The target is the PTS glucose transporter subunit IIA from Enterococcus, part of the system that bacteria use to import and phosphorylate sugar.

Target sequence: MGFFSRKEKLVAPVSGNLIPLSQVSDPVFSQGMMGEGFAVEPTNAKVVAPIDGVIKSIFPTKHALTLTSNQGRDLLIHIGIDTVQLKGVGFQVLVEEGQRVSSGESLVIFDCDQIKAEKLSDVVMVLFPEDKGIKLEVSEKKVSEGELLFKI

The binder is a 93-residue minibinder built from helices.

Starting design: MKPRFIERFIEAAERYLSPEELERLREIFEAFRRAREEGGEPSPGELRRLRELSRVGMYFAFESFLEGLAESLEEDPDEEARELLEEARALRR

The model cannot settle on how this starting design sits against the target, so none of its contacts can be read with trust. The structures here are computed, and so is every change in binding: nothing has been measured.

## R51Q/E67L

What happens when binder Arg51, in helix 3, becomes Gln, and Glu67, in helix 4, becomes Leu? With no reliable placement, the old contacts of both are unknown.

The predicted effect is positive, and large, so both replacements enter the working design. The complex now has a readable pose, in which Leu67 rests against the target's Lys87 while Gln51 has no lasting contact. Perhaps an uncharged, greasy side chain suits helix 4 here better than a charged one, though the two changes are not separated.

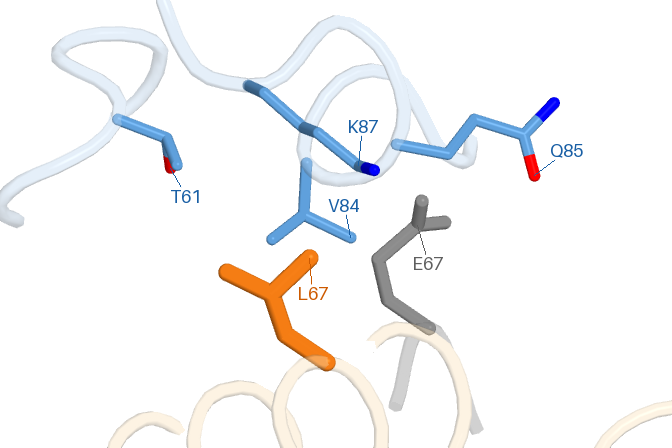
E67L on the binder, old side chain gray and new one orange, with the target's Thr61, Val84, Gln85 and Lys87 in blue. Dashes in these pictures mark polar contacts in a single prediction; the text follows the consensus of the predictions, so the two can differ.

## R55K/A70I

Both positions lie in helix 4. Binder Arg55 lies against the target's Met34 and Pro129, its side chain hydrogen-bonds to the backbone of Pro129, and its own backbone hydrogen-bonds to Glu130. Ala70 touches nothing steadily. What do Lys at 55 and Ile at 70 do?

The modelled interaction gets plainly stronger, and both are kept. Lys55 repeats every contact of Arg55. Ile70 now meets the target's Gln85, and Leu67 adds Thr61, while binder Arg92 loses its contact with Asp26. The larger side chain at 70 probably helps by reaching a surface that Ala cannot.

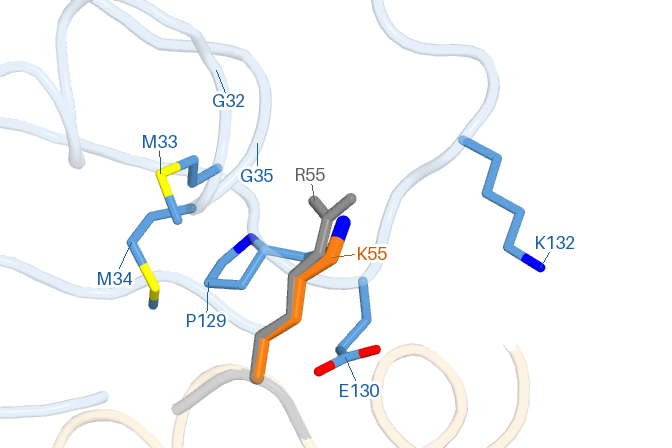
R55K on the binder, near the target's Met33, Met34, Pro129 and Glu130.

## Y16M/S64I

Binder Tyr16, in a loop, and Ser64, in helix 4, both lie against the target's Phe59. Can Met and Ile take over?

The predicted effect is strongly negative, and the working design stays as it was. The model no longer places the binder reliably, so no new contacts can be read. One likely factor is the loss of Tyr16's aromatic ring beside Phe59, but Ile64 may share the blame.

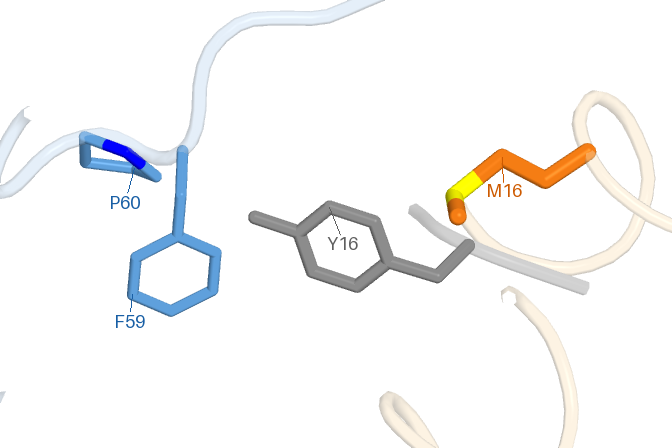
Y16M on the binder, laid onto the earlier design's pose, with the target's Phe59 and Pro60.

## Y59N/F60M

Next come two neighbors in helix 4. Binder Tyr59 touches the target's Val28, Phe29, Met34 and His78, and hydrogen-bonds to His78. Phe60 lies against Phe59, Ala64, Thr66 and Leu76. Would Asn and Met serve as well?

The modelled interaction gets far weaker, and neither replacement is kept. The pose is lost, and the new contacts with it. Both changes remove an aromatic ring from a largely hydrophobic surface, which may be the cause; the pair cannot show which matters more.

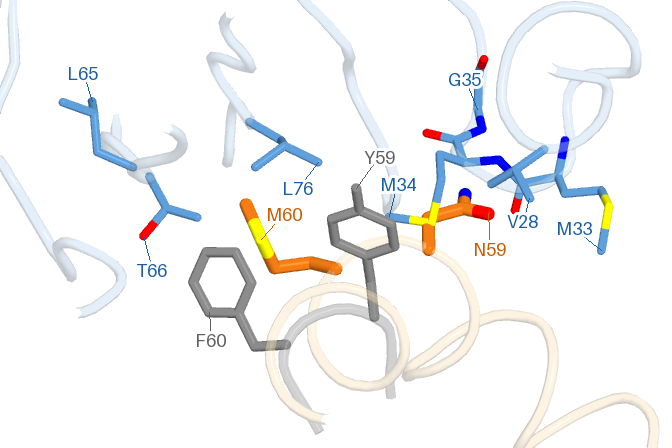
Y59N and F60M on the binder, laid onto the earlier design's pose, with target residues including Val28, Met34, Thr66 and Leu76.

## F29L/L66Q

Binder Phe29, in helix 2, has no lasting contact with the target, and Leu66, in helix 4, only grazes Val84. Does it matter if they become Leu and Gln?

It does: the predicted effect is positive, by a plain margin, and both join the working design. Yet Leu29 still touches nothing, and Gln66 still only grazes Val84. The gains appear elsewhere, where Leu67 reaches Val84 and Arg92 regains Asp26. The contacts do not explain how these replacements bring that about.

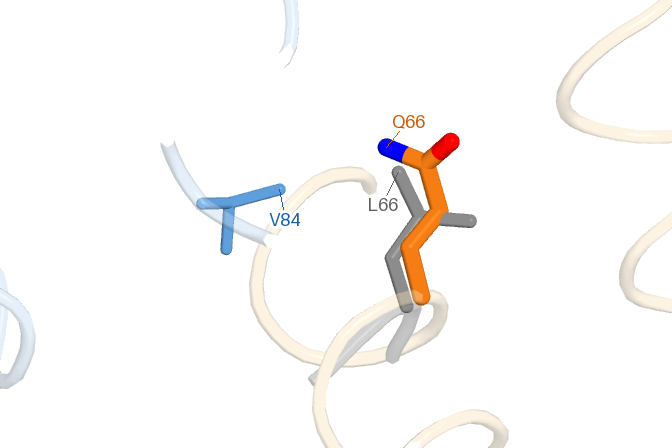
L66Q on the binder, beside the target's Val84.

## R36V/K55A

Binder Arg36, in helix 2, makes no steady contact. Lys55, in helix 4, lies against the target's Met34 and Pro129, with a side-chain hydrogen bond to the backbone of Pro129 and a backbone one to Glu130. What if they become Val and Ala?

The predicted effect is close to neutral, and the working design is left unchanged. Val36 touches nothing, and Ala55 keeps only Met34, while Ile70 picks up Lys87. The longer side chain's contacts at 55 may therefore be worth little, unless the other changes offset their loss.

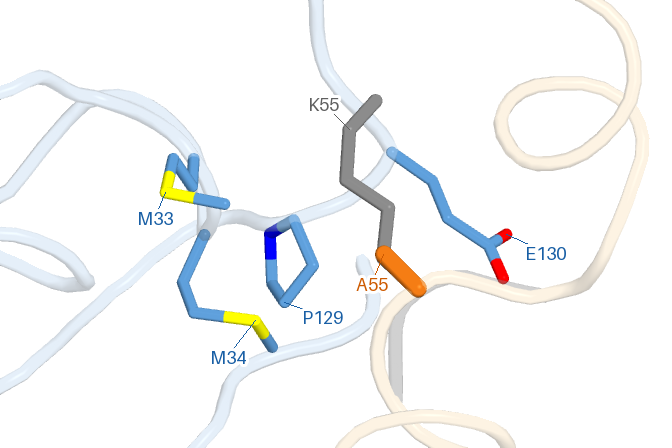
K55A on the binder, with the target's Met33, Met34, Pro129 and Glu130.

## R15Y/I70T

Binder Arg15, in a loop, just brushes the target's Pro60, and Ile70, in helix 4, lies against Gln85. How do Tyr and Thr fare?

The modelled interaction gets much weaker, so neither is carried forward. Tyr15 and Thr70 both lack steady contacts. Farther off, binder Arg89 loses its hydrogen bond to Gln85, and Arg92 loses its contact and salt bridge with Asp26. Thr is smaller and more polar than Ile, which may explain the lost contact at 70, but not the whole decline.

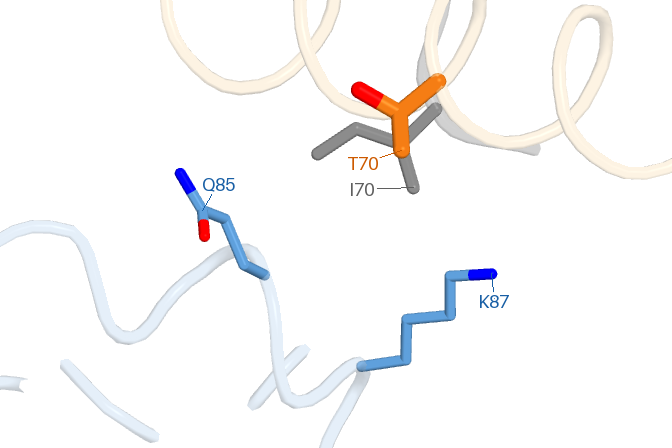
I70T on the binder, with the target's Gln85 and Lys87.

## K55E/I70V/R92I

Three binder positions change here. Lys55 has the contacts already described with the target's Met34, Pro129 and Glu130, and Ile70 lies against Gln85. Arg92, in helix 5, touches Asp26 and forms salt bridges with Asp26 and Asp82. What follows from Glu, Val and Ile?

The predicted effect is negative, and large; the working design stands. No dependable pose remains to show new contacts. Uncharged Ile92 cannot form salt bridges with the two acidic residues, a plausible part of the loss, though three changes arrive together.

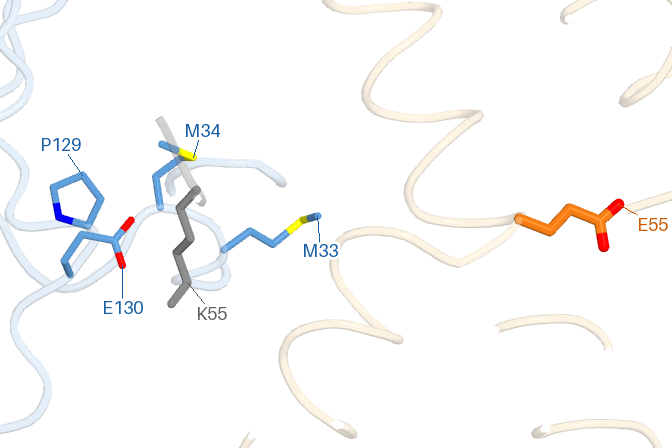
K55E on the binder, laid onto the earlier design's pose, with the target's Met33, Met34, Pro129 and Glu130.

## Y16V/Y59P

Binder Tyr16 lies against the target's Phe59. Tyr59 touches Val28, Phe29, Met34 and His78, with a hydrogen bond to His78. Can Val and Pro replace them?

The modelled interaction gets far weaker, and both replacements are dropped. The binder again has no trustworthy placement. Pro fits poorly within a helix, so P59 may disturb helix 4 as well as removing the Tyr side chain, but V16 could contribute too.

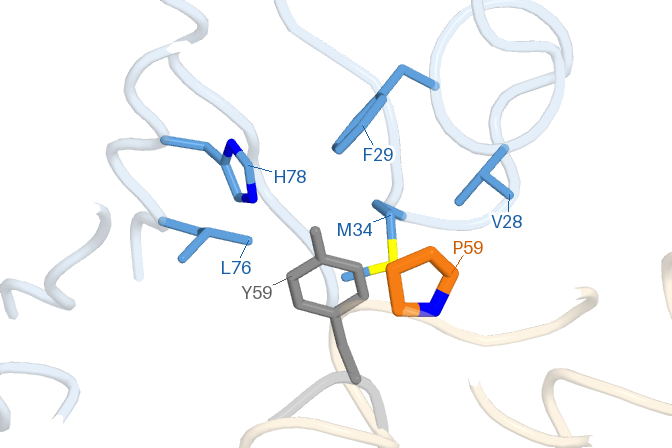
Y59P on the binder, with the target's Val28, Phe29, Met34, Leu76 and His78.

## E63D/L67F

In helix 4, binder Glu63 touches the target's Phe59 and Val84 and hydrogen-bonds to His63. Leu67 lies against Thr61 and Val84. Asp keeps the charge and Phe keeps the greasy character; is that enough?

The predicted effect is strongly negative, and the working design does not change. The pose can no longer be trusted, so the new contacts are unknown. Size is the likeliest issue, since Asp is shorter than Glu and Phe bulkier than Leu, but the pair does not say which change hurts.

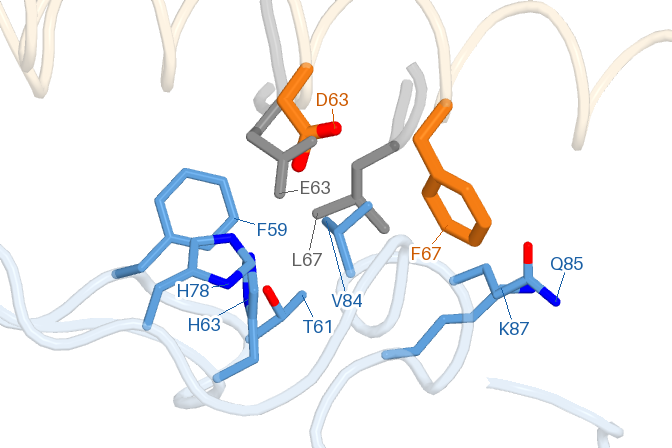
E63D and L67F on the binder, with target residues including Phe59, Thr61, His63 and Val84.

## F60G/L67E

Binder Phe60 lies against the target's Phe59, Ala64, Thr66 and Leu76, and Leu67 against Thr61 and Val84. What do Gly at 60 and Glu at 67 bring?

The modelled interaction gets much weaker, and neither is kept. Once more, no reliable pose survives. Gly has no side chain with which to replace Phe60's broad contact, which probably matters, while Glu67 puts a charge back where Leu had been and may add to the harm.

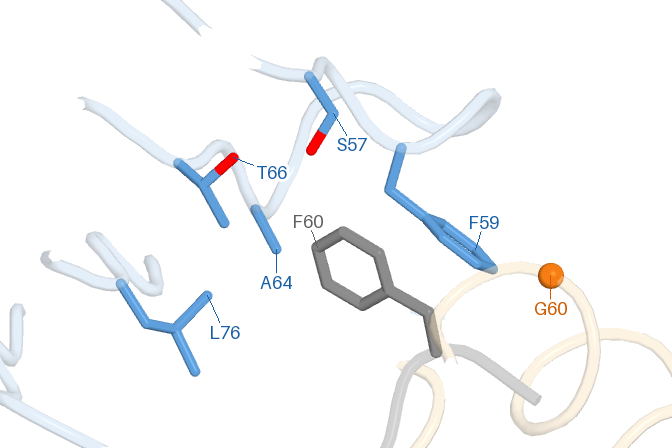
F60G on the binder, laid onto the earlier design's pose, with the target's Ser57, Phe59, Ala64, Thr66 and Leu76.

## K55A/D76E/L91F

Binder Lys55 still has its contacts with the target's Met34, Pro129 and Glu130. Asp76, in a loop, touches nothing steadily, and Leu91, in helix 5, only grazes Pro27. What do Ala, Glu and Phe change?

The predicted effect is positive, by a plain margin, and all three enter the working design. Ala55 keeps Met34 and the backbone hydrogen bond to Glu130 but gives up Pro129. Glu76 remains without contact, and Phe91 now meets Val28 and Met33. The larger, aromatic side chain at 91 is a likely contributor, though it is not tested alone.

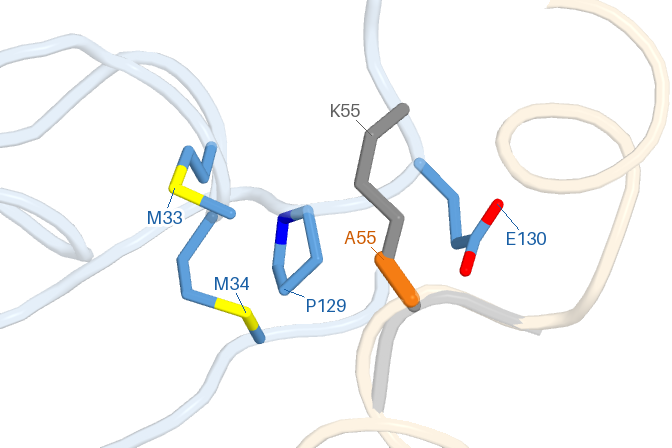
K55A on the binder, with the target's Met33, Met34, Pro129 and Glu130.

## Y16I/F91M

Binder Tyr16 lies against the target's Phe59, and Phe91 against Val28 and Met33. Would Ile and Met, both hydrophobic, hold these places?

The modelled interaction gets far weaker, and the working design remains in place. Ile16 merely grazes Phe59, Met91 has no steady contact, and Arg92 loses its contact with Asp26. Both replacements give up an aromatic ring, so hydrophobic character alone may not be enough at these positions.

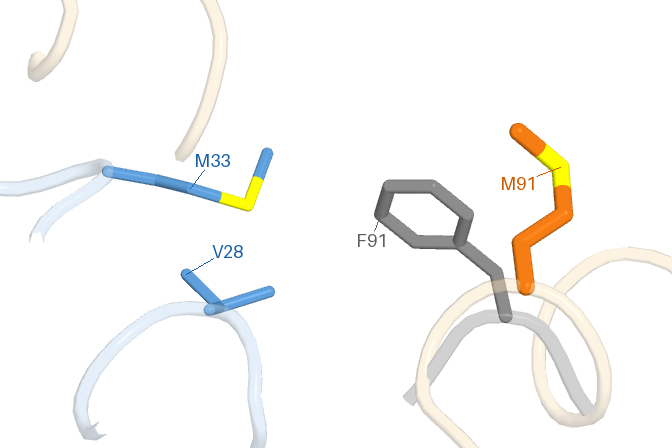
F91M on the binder, with the target's Val28 and Met33.

## L67A/R92Q

Binder Leu67 now touches the target's Thr61, Val84 and Lys87. Arg92 touches Asp26 and forms a salt bridge with it. What happens with Ala and Gln?

The predicted effect is negative, and large, so both are left out. The model finds no dependable placement. Gln is polar but uncharged and cannot keep the salt bridge, while Ala is smaller than Leu; either loss could matter.

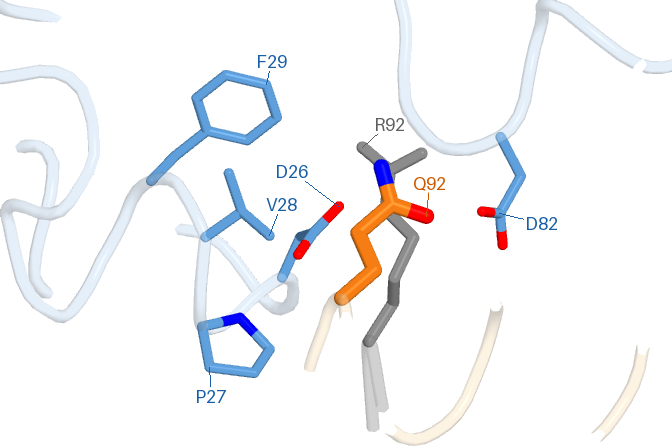
R92Q on the binder, laid onto the earlier design's pose, with target residues including Asp26, Pro27, Val28 and Asp82.

## E63K/S64E

Binder Glu63 touches the target's Phe59 and Val84 and hydrogen-bonds to His63; Ser64 lies against Phe59. Can Lys and Glu do the same work?

The modelled interaction gets much weaker, and the working design is kept. Lys63 still touches Phe59 and Val84 and gains a salt bridge with Asp82, but loses the bond to His63. Glu64 still meets Phe59, and Ile70 gains Lys87. Elsewhere, Leu67 loses Val84, Arg89 its hydrogen bond to Gln85, and Phe91 Met33. Reversing the charge at 63 may unsettle the wider fit, but these contacts do not fully explain so large a drop.

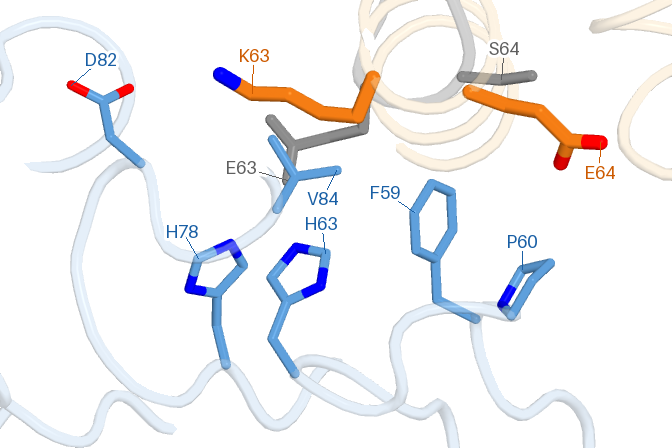
E63K and S64E on the binder, with target residues including Phe59, His63, Asp82 and Val84.

## What this target wants from a binder

The best design overall is the one that K55A/D76E/L91F produces. It is predicted to bind far better than the starting design, in a pose the model holds with confidence.

Final design: MKPRFIERFIEAAERYLSPEELERLREILEAFRRAREEGGEPSPGELRRLQELSAVGMYFAFESFQLGLIESLEEEPDEEARELLEEARAFRR

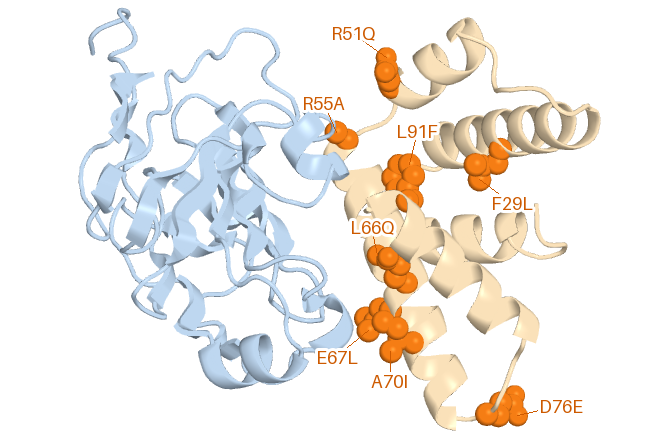
The whole final complex, target pale blue and binder pale orange, with side chains that differ from the start as orange spheres.

The predictions favor a helix 4 whose aromatic and greasy side chains cover the target's hydrophobic patch. Tyr59 reaches Val28, Phe29, Met34 and His78, while Phe60 covers Phe59, Ala64, Thr66 and Leu76. Tyr16 adds an aromatic contact with Phe59. Every design that replaces any of these three is predicted to be much weaker, though always with a second change present.

Position 67 favors a mid-sized greasy side chain: Leu appears in the first gain, and Ala, Phe and Glu all appear in losses. Ile does well at 70, where designs with Thr or Val fall back. At 91, Phe is favored over Leu and Met. All of this evidence comes from combined changes.

Charge matters at the edges. Arg92 pairs with the target's Asp26, and designs with Ile or Gln there do poorly. Glu63, which bonds to His63, is best left alone, as is its neighbor Ser64. Glu74 and Arg93 form salt bridges with Lys87 and Asp82, but no replacement tests them.

Position 55 is more forgiving: Arg, Lys and Ala all appear in designs that hold up, and only the one with Glu, beside two other changes, fails. What the predictions advise against is trimming the aromatic contacts, placing Pro within helix 4, or removing the positive charge that faces Asp26.